# Reading a Nanobody Interface on Adenylate Kinase, Mutation by Mutation

A lysine gives this site its character. It sits in the glycine-rich loop of adenylate kinase from Synechococcus sp., an enzyme that moves phosphate between adenine nucleotides, and its positive charge invites acidic partners. The binder is a nanobody, a single antibody domain whose three loops, CDR1 to CDR3, usually do most of the binding. Structures and outcomes alike are computed here: a model scores predicted interfaces, and nothing is measured.

Target sequence: MKQRLLFLGPPGAGKGTQAALLCDRHGLRHLSTGDLLRAEVSAGSALGQEAESVMNRGELVSDSLVLAIVKAQLGALNGQGWLLDGFPRNVAQAEALDPLLQELNQPIEAVVLLELDDAVLIERLLSRGRDDDNEAVIRNRLVVYADKTEPLIEHYRQRGLLQSVEAHGSIEAITERIEGVLA

Starting nanobody sequence: QVQLVESGGGLVQAGGSLRLSCAASGRDFSAYRMAWFRQAPGKEREFVAAVRYSGSTNYADSVKGRFTISRDNAKNTVFLQMNSLKPEDTAVYYCAAYVPDEDGNPFLGDAYWGQGTQVTVSS

The predicted pose of the binder on its target:
């Protein structure tokens, strides 16, 4: 199975669930940017202190800070395969990531895109009941995702890395489809 | 395509007041969080105030007690009421709107920025 992976998918597609299951089944390191950021903050590292300061001001964490966190994690792997989840999210981030992976001799082997109809995504996100999630907010999240991610999808398609997977059905059925494109 | 348009800037005497507004246009837009930043000539852009969709607010120390941020969710509009203005408040004021990432993380998502409105406070 391919060992250096990127997952893409819209809100509500189950990307995190599938990433965690695949990493557990195949011994891959799950590199979730949200989890990595929280870990750096909790550890009080230099990167975590910078991130905490930015977040306390209500600002976005910079691409360079996220990339530094990712670089540190990849540099600590001892031949273990990995799955990036949550970065890159746009072409600029992908273009910053590509030379880093080349420097580390760890190029992406496949990009898995989870696909699901917007109607299903909206239904799932509404059922989760977050205070700030109404239909208008959810539709806006999907529009923003599409606007930022479509060029990113084309970036990886042109490189022959993209594998689209239908994300409908049971969790197990989706996992088997993912494994099928990664064989 | 989200576009943010600021208005309400201008020239005002120290001690005066000004109200900025920022409206999202181009399509329906409901941001998780909206904020004001400012940039004085030769300085880096700095945070001023933010308000969440829920109404929760936070402010930079330099403006606490003088500035009030608010939003009208039905109109996708954020306001900044600036009172007791000082010459050091002189800057271009930028509106920002934030959308969380696909996992809901508000600090790893996307931001949209307006083109700014000038505020000048004379002594």
């Amino acid at each position: 199975m391919k060992q250096r992976l990127l997952f893409l998918g819209p809100p509500g597609a189950g990307k995190g669930t599938q990433a965690a299951l695949l990493c557990d089944r195949h011994g891959l390191r799950h590199l979730s940017t949200g989890d990595l950021l929280r870990a750096e903050v909790s550890a009080g590292s230099a990167l975590g202190q910078e991130a905490e300061s930015v977040m306390n001001r209500g600002e976005l964490v910079s691409d360079s800070l996220v990339l530094a966190i990712v670089k540190a994690q990849l540099g600590a792997l001892n031949g273990q395969g990995w799955l990036l989840d949550g970065f890159p999210r746009n072409v600029a981030q992908a273009e910053a990531l590509d030379p880093l992976l080349q420097e580390l001799n760890q190029p992406i082997e496949a990009v898995v895109l989870l696909e699901l109809d917007d109607a299903v995504l909206i239904e799932r996100l509404l059922s989760r009941g977050r205070d700030d999630d109404n239909e208008a907010v959810i539709r806006n999240r999907l529009v923003v995702y599409a606007d930022k991610t479509e060029p990113l999808i084309e970036h990886y398609r042109q490189r022959g890395l993209l594998q689209s997977v239908e994300a409908h059905g049971s969790i197990e059925a989706i996992t088997e489809r993912i494994e099928g494109v990664l064989a | 395509q989200v576009q943010l348009v600021e208005s309400g800037g201008g020239l005002v005497q120290a001690g005066g007041s000004l109200r900025l507004s920022c409206a999202a246009s181009g399509r329906d837009f409901s941001a998780y969080r909206m904020a004001w930043f400012r940039q004085a000539p030769g300085k880096e852009r700095e945070f001023v105030a933010a308000v969440r969709y829920s109404g929760s607010t936070n402010y930079a120390d330099s403006v606490k007690g003088r500035f009030t941020i608010s939003r009208d969710n039905a109109k996708n509009t954020v306001f900044l009421q600036m009172n007791s203005l000082k010459p050091e408040d002189t800057a271009v004021y930028y509106c920002a709107a934030y959308v969380p990432d696909e996992d809901g993380n508000p600090f790893l998502g996307d931001a949209y920025w307006g083109q700014g409105t000038q505020v000048t406070v004379s002594s």

Residues are numbered sequentially along each chain as shown. The lysine is the target's K15, and in the starting model the binder's E102 and D103, both in CDR3, form salt bridges with it. Nearby, the binder's D110 pairs with the target's R89, F107 lies against M55, and L108 rests on T33 and L37. CDR1 leans on a target helix around V137, N140 and V143. Each variant below is compared with the best design so far.

## 1. N105M/P106V

What happens when two neighbours in CDR3 both change, N105 to methionine and P106 to valine? In the starting model N105 only grazes the target's G34 and R38, and P106 lies loosely near L60.

The variant is more likely to bind, by the model, and becomes the best design so far. The pose shifts. M105 now rests on the target's G34 and L37, with a backbone H-bond to R89, while V106 covers L60 and pairs backbone to backbone with V61. The binder's D101 gains a salt bridge with R89, though E102 leaves K15. Two greasier side chains probably suit this patch better, but their shares can't be separated.

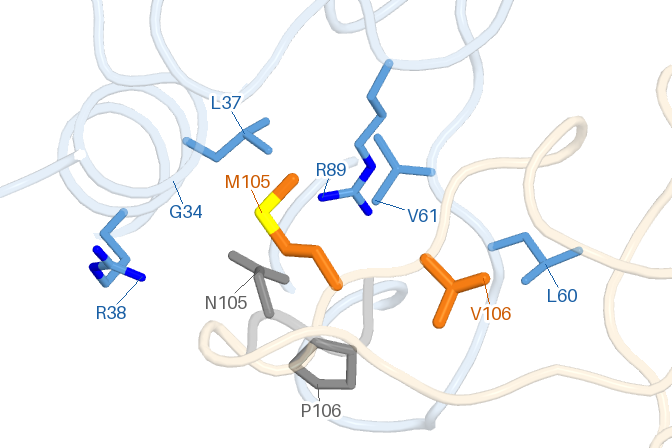
Close-up of N105M/P106V, with the old side chains in gray, the new ones in orange and the target's G34, L37, R38, L60, V61 and R89 in blue. Each close-up shows one of several predicted models, with close polar atoms joined by dashes; the discussion ignores those that don't recur across predictions.

## 2. V106M

Would a longer side chain do more at 106? V106, in CDR3, lies against the target's L60 and shares a backbone pairing with V61. The mutation puts methionine there.

Predicted binding is reduced, and the best design so far keeps V106. M106 holds both contacts and also reaches G58, but F107 loses touch with Q93 and L108 with S62. Perhaps the extra length disturbs these neighbours; the contacts alone don't settle it.

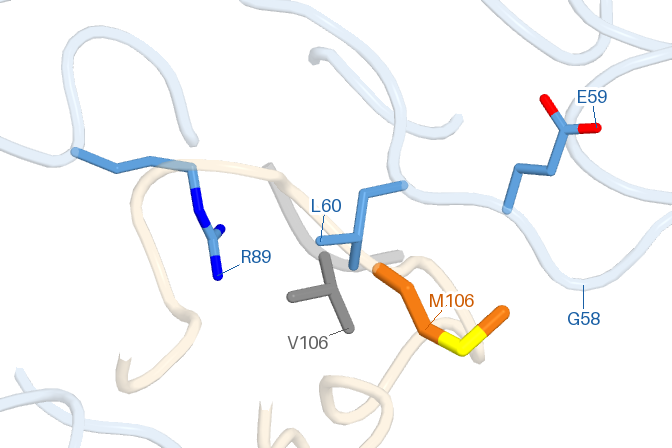
Close-up of V106M, with the target's G58, E59, L60 and R89.

## 3. G109S

What can a single hydroxyl do near the end of CDR3? G109 has no side chain and sits only loosely near the target's N90 and K148. The mutation makes it serine.

Predicted affinity is higher, and S109 is carried forward. The new side chain H-bonds to the target's D63, N90 and Q93. A small polar group among polar neighbours is the likely reason, since nothing else changes.

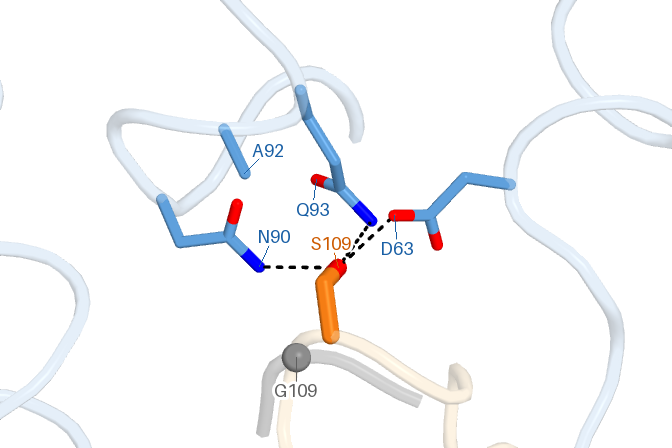
Close-up of G109S, with the target's D63, N90, A92 and Q93.

## 4. E102D

Does an acid in the middle of CDR3 need its full length? E102 touches the target's P11, H-bonds through its side chain to the backbone of G12, forms a salt bridge with R128, and makes a backbone H-bond to R130. Aspartate keeps the charge on a shorter arm.

The mutation is predicted to destabilize the complex, so E102 stays in the best design so far. D102 still meets P11 and finds a new salt bridge with R141, and the binder's D103 gains one with R89. The bonds to G12, R128 and R130 are gone, though, and that loss probably outweighs the gains.

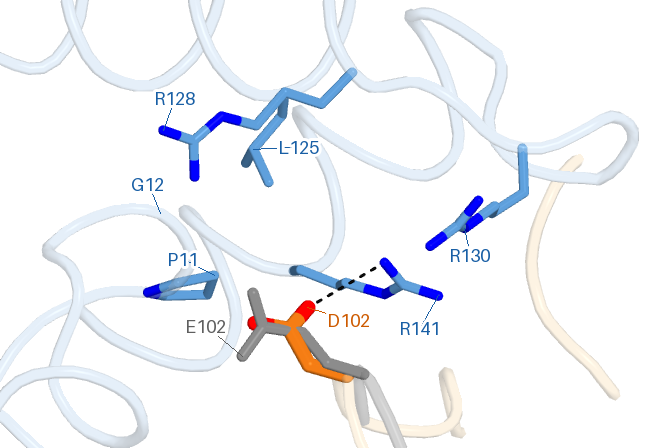
Close-up of E102D, with the target's P11, G12, L125, R128, R130 and R141.

## 5. Y53V

Does a large aromatic residue matter where it meets nothing? In the current pose Y53, in CDR2, has no steady contact with the target. The mutation trims it to valine.

The variant is more likely to bind, by the model, and V53 joins the best design so far. V53 touches nothing steadily either. The changes lie in CDR1: D28 reaches the target's A136 and N140, and A31 meets V137, while R27 loses its salt bridge with D147. How the mutation brings this about is not clear from the contacts.

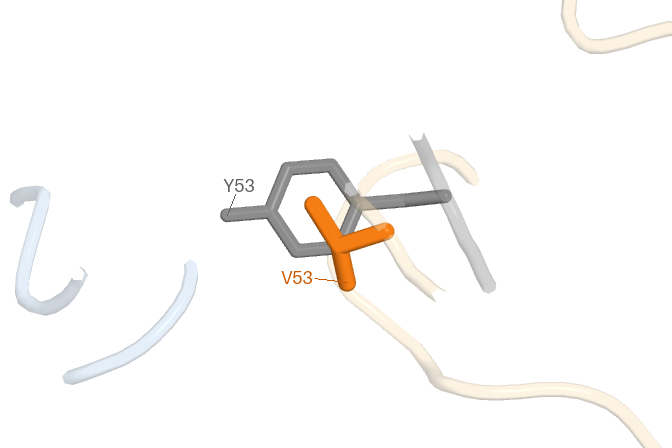
Close-up of Y53V, where no target residue is close enough to be drawn.

## 6. R33K/N58A

Can two polar residues at the edge of the site be simplified together? R33, in CDR1, H-bonds through its side chain to the backbone of the target's G58, and N58, in CDR2, does the same to R57. Here R33 becomes lysine and N58 becomes alanine.

Predicted affinity is lower, and neither mutation is kept. K33 preserves the bond to G58, while A58 loses the one to R57 and merely sits nearby. Alanine has no polar group to replace that bond, but the pair doesn't show which mutation does the harm.

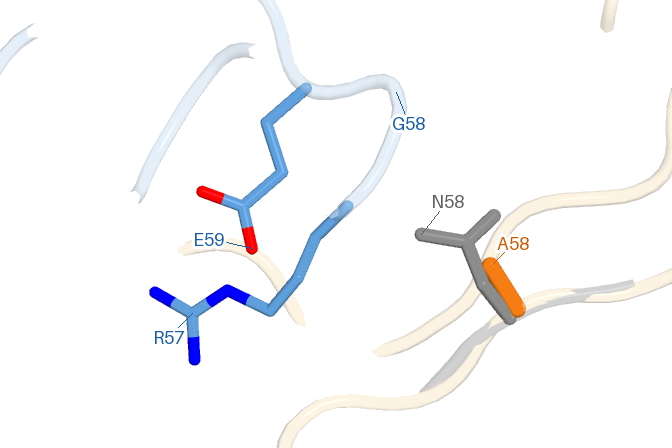
Close-up of N58A, with the target's R57, G58 and E59.

## 7. D28E/P100L/D110G

What if three positions move at once, one of them an acid already paired with an arginine? D28, in CDR1, rests on the target's A136 and makes a backbone H-bond to N140. P100, in CDR3, makes a backbone H-bond to R141. D110, also in CDR3, holds R89 by a salt bridge and H-bonds to N90. They become glutamate, leucine and glycine.

The trio is predicted to stabilize the complex and enters the best design so far. E28 and L100 keep their backbone bonds, while G110 gives up the salt bridge. In return, L108 and S109 gain backbone H-bonds to the target's D63, and V99 meets V144. Those new bonds may compensate for the lost one; no single mutation can claim the gain.

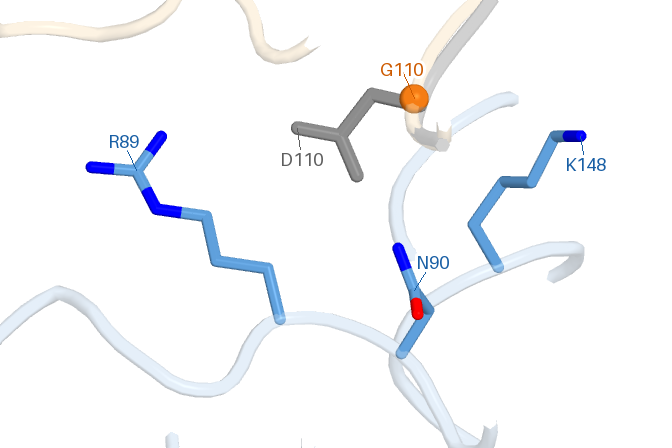
Close-up of D110G, with the target's R89, N90 and K148.

## 8. N58T

How much does the side chain at 58 count on its own? N58, in CDR2, H-bonds to the backbone of the target's R57. The mutation is to threonine, smaller but still polar.

Predicted binding is essentially unchanged, so the best design so far stands. T58 drops the bond and sits loosely by the target's E59. Elsewhere Y98 gains an H-bond to E59, and S109 a backbone H-bond to K148, which may offset the loss.

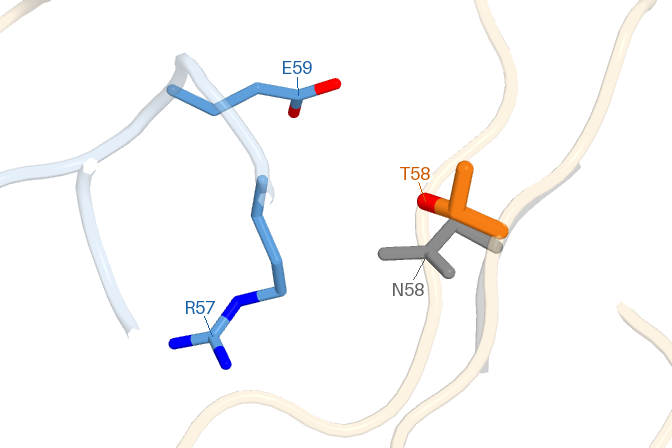
Close-up of N58T, with the target's R57 and E59.

## 9. V106P

What does proline do at 106 now that its surroundings have changed? V106 covers the target's L60 and pairs through its backbone with V61. The mutation restores the starting residue.

The variant is much less likely to bind, by the model, and V106 remains. P106 keeps both contacts, so the trouble seems to lie next door: L108 and S109 lose their backbone H-bonds to the target's D63. Proline's rigid ring may hold the loop in a less suitable shape.

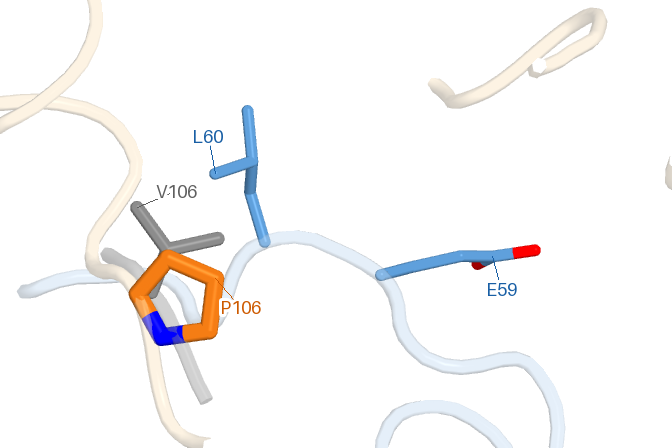
Close-up of V106P, with the target's E59 and L60.

## 10. L100P/M105F

Would a stiffer residue at 100 and an aromatic one at 105 help CDR3? L100 makes a backbone H-bond to the target's R141, and M105 nestles against T33 and L37. They become proline and phenylalanine.

Predicted binding is reduced, and both mutations are dropped. P100 keeps its backbone bond. F105 meets L37 and V61 but leaves T33, and V99 loses V144. The bulky ring may fit less neatly than flexible methionine, though the two mutations are not separated.

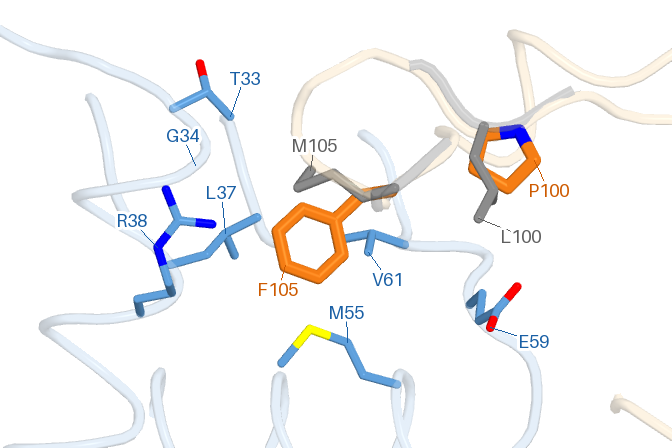
Close-up of L100P/M105F, with the target's T33, G34, L37, R38, M55, E59 and V61.

## 11. N58L

If threonine is possible at 58, what about something fully greasy? N58 still H-bonds to the backbone of the target's R57, and leucine cannot do so through its side chain.

Predicted affinity stays about the same, and N58 is retained. L58 lies against R57 instead, while R33 and Y98 both come into contact with E59. Contact of a different kind seems to make up for the missing bond.

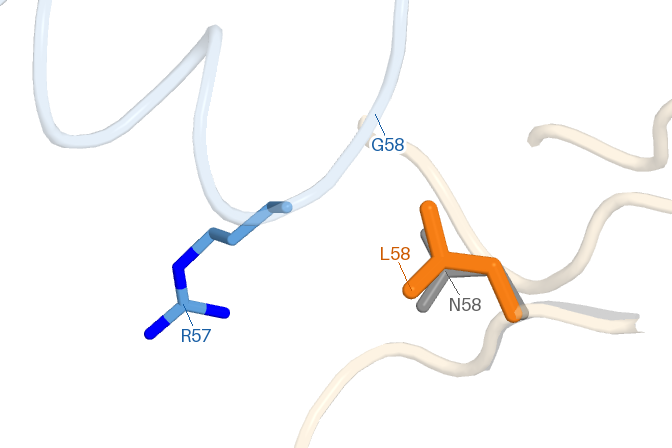
Close-up of N58L, with the target's R57 and G58.

## 12. A31L

Is there room for a bigger side chain in CDR1? A31 touches the target's A136 and V137 and makes a backbone H-bond to N140. The mutation is to leucine.

The larger residue is predicted to destabilize the complex, so A31 stays. L31 rests on A136 and N140 but loses V137 and its backbone bond. E28 loses its own bond to N140 as well. Leucine is probably too large for such close contact with the helix.

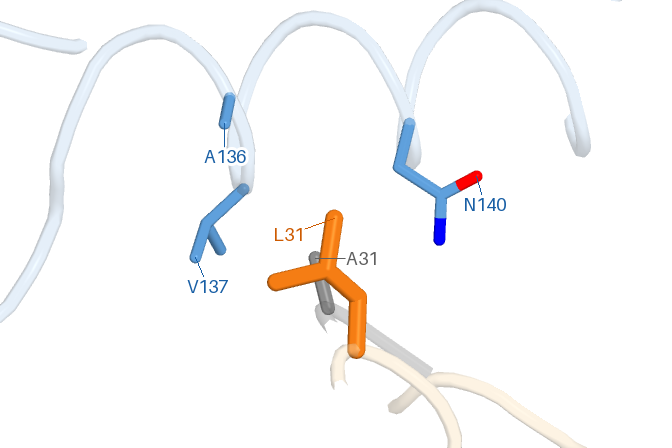
Close-up of A31L, with the target's A136, V137 and N140.

## 13. A31M/Y98V/L100E

What becomes of the interface when CDR1 and CDR3 change together? A31 lies on the target's A136 and V137 with a backbone H-bond to N140, Y98 covers L60, and L100 makes a backbone H-bond to R141. They become methionine, valine and glutamate.

The model rates this variant much less likely to bind, and the best design so far is untouched. It cannot place the complex with any confidence, so there are no new contacts to read and no way, from this variant, to assign the blame.

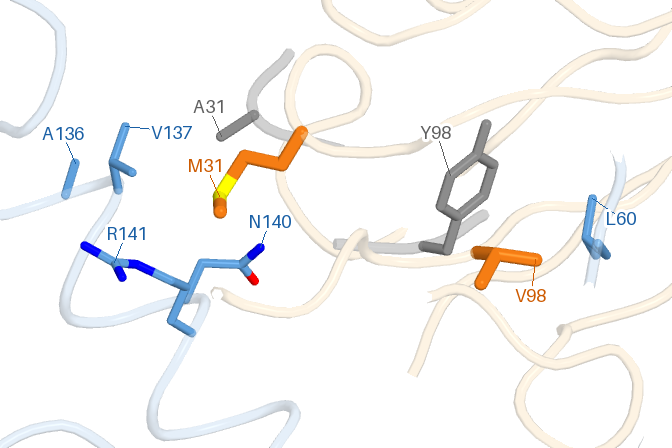
Close-up of A31M/Y98V, with the target's L60, A136, V137, N140 and R141.

## 14. L100E

What does glutamate at 100 do by itself? L100, in CDR3, offers the target's R141 a backbone H-bond, and the arginines nearby might seem to welcome an acid.

Predicted affinity is far lower, and L100 remains. E100 keeps the backbone bond and even forms a salt bridge with the target's R130, yet L108 and S109 lose their backbone H-bonds to D63. The contacts don't fully explain so large a drop. One possibility is repulsion from the binder's own acids at 101 to 103.

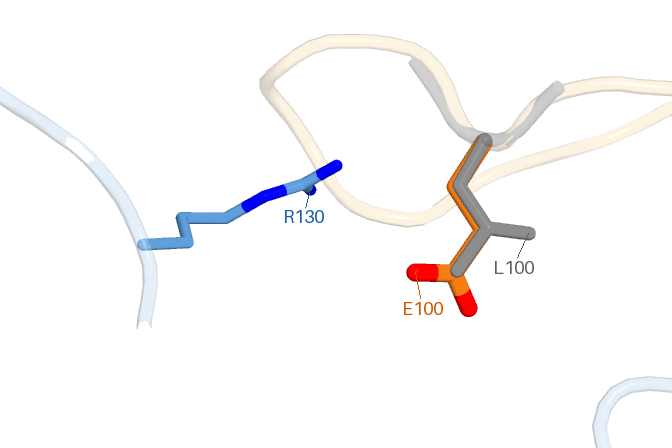
Close-up of L100E, with the target's R130.

## 15. V99Q/F107S/G110Q

Can polar side chains replace greasy ones across CDR3? V99 touches the target's N140, R141 and V144. F107 is surrounded by T33, V61, V66, F87, R89 and Q93, and G110 lies loosely by N90, V144 and K148. They become glutamine, serine and glutamine.

Predicted binding is reduced, and none of the three is adopted. Q99 H-bonds to N140 and to the backbones of V137 and R141, S107 H-bonds to D63 and Q93, and Q110 rests on R89. Even so, small S107 cannot fill the space of an aromatic ring, which is a likely cost, though not an isolated one.

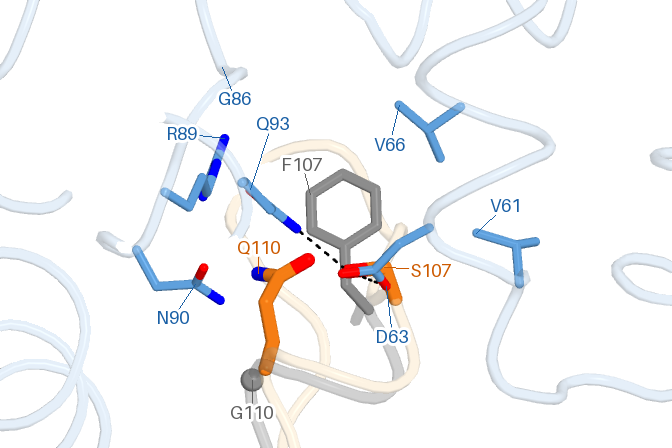
Close-up of F107S/G110Q, with the target's V61, D63, V66, G86, R89, N90 and Q93.

## 16. E28D/Y98N/L108M

What if three residues change to rough relatives or smaller polar ones? E28 makes a backbone H-bond to the target's N140, and Y98 covers L60. L108 touches L60 and S62, pairs backbone to backbone with V61, and makes a backbone H-bond to D63. They become aspartate, asparagine and methionine.

The variant is less likely to bind, by the model, and the best design so far holds. D28 keeps its bond and regains A136, N98 still meets L60, and M108 keeps all but the bond to D63. That lost bond may matter, as may the polar N98 against greasy L60; the trio leaves it open.

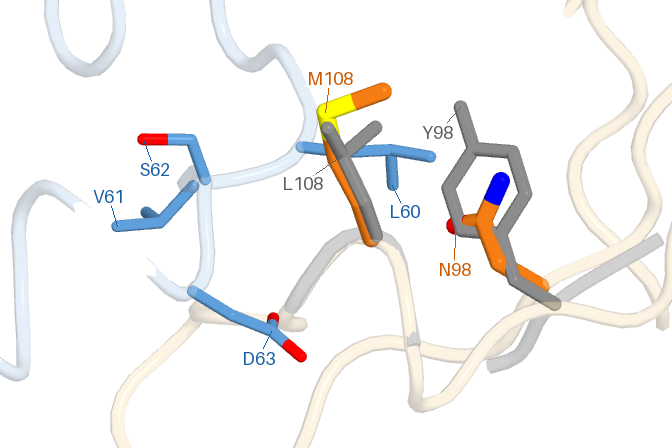
Close-up of Y98N/L108M, with the target's L60, V61, S62 and D63.

## 17. E102D

Does the shorter acid at 102 behave the same way in this newer background? E102 now touches the target's P11 and L125 and H-bonds through its side chain to the backbone of G12, with no salt bridge. The mutation is again to aspartate.

This time predicted affinity is higher, and D102 enters the best design so far. It keeps P11 and the bond to G12, and adds a salt bridge with the target's R141 and a backbone H-bond to R130. In variant 4 the same mutation lost the bond to G12; here the charge seems to find a partner without that sacrifice.

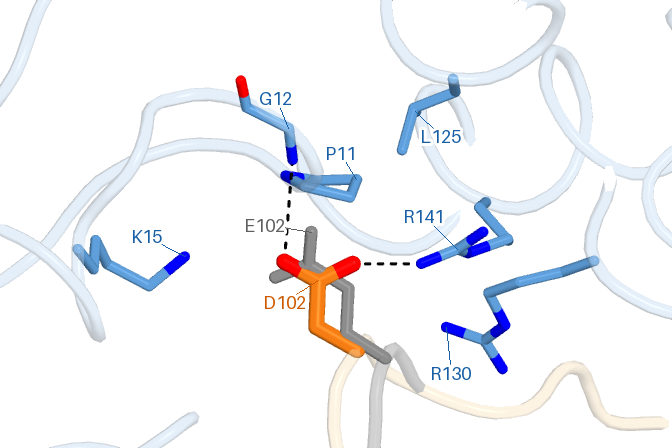
Close-up of E102D, with the target's P11, G12, K15, L125, R130 and R141.

## 18. S109A

How much rests on the hydroxyl at 109? S109 H-bonds through its side chain to the target's D63, N90 and Q93, and through its backbone to D63. Alanine is close in size but has no hydroxyl.

The mutation is predicted to destabilize the complex, and S109 stays. A109 merely sits near D63, N90 and K148, and the neighbouring D102 and L108 lose backbone H-bonds to R130 and D63. Losing the polar group is the likely cause.

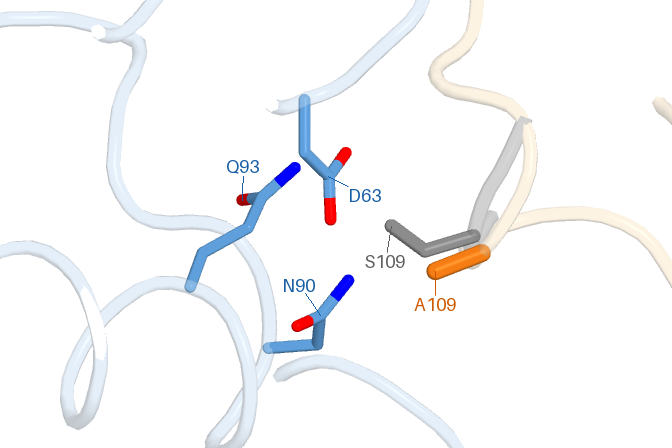
Close-up of S109A, with the target's D63, N90 and Q93.

## What this target wants from a binder

The overall best is the variant from 17, which carries D28E, Y53V, P100L, E102D, N105M, P106V, G109S and D110G. By the model, it is much more likely to bind than the starting design.

Final nanobody sequence: QVQLVESGGGLVQAGGSLRLSCAASGREFSAYRMAWFRQAPGKEREFVAAVRVSGSTNYADSVKGRFTISRDNAKNTVFLQMNSLKPEDTAVYYCAAYVLDDDGMVFLSGAYWGQGTQVTVSS

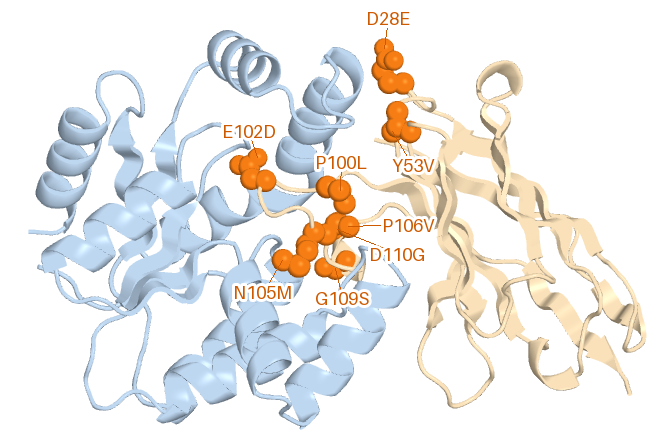
The whole final complex, with the target in pale blue, the binder in pale orange, and the side chains that differ from the start as orange spheres.

The predictions favor a CDR3 that combines greasy contact with well-placed polar groups. At 107 an aromatic side chain fills the space between the target's T33, V61, V66 and F87; serine there appears only in a losing trio, so its cost is likely rather than shown. At 105 methionine looks suitable, although both tests there involve a second mutation. At 106 valine is the safest choice: methionine is worse and proline far worse. At 109 serine is well supported, since gaining its hydroxyl helps and losing it hurts.

Charge needs placing with care. The binder's D101 and D103 hold the target's R89, and D102 pairs with R141, but the value of aspartate at 102 depends on the rest of the design. Another acid at 100 is best avoided. K15, so prominent at the start, has no salt bridge in the final model.

In CDR1, position 31 favors small alanine over leucine; methionine is never tested there alone. Position 58 tolerates threonine or leucine, while alanine remains unresolved. Valine is preferred to tyrosine at 53, for reasons the contacts leave unclear. Above all, the predictions favor keeping the backbone H-bonds from 108 and 109 to the target's D63, because several losing variants give up one or both.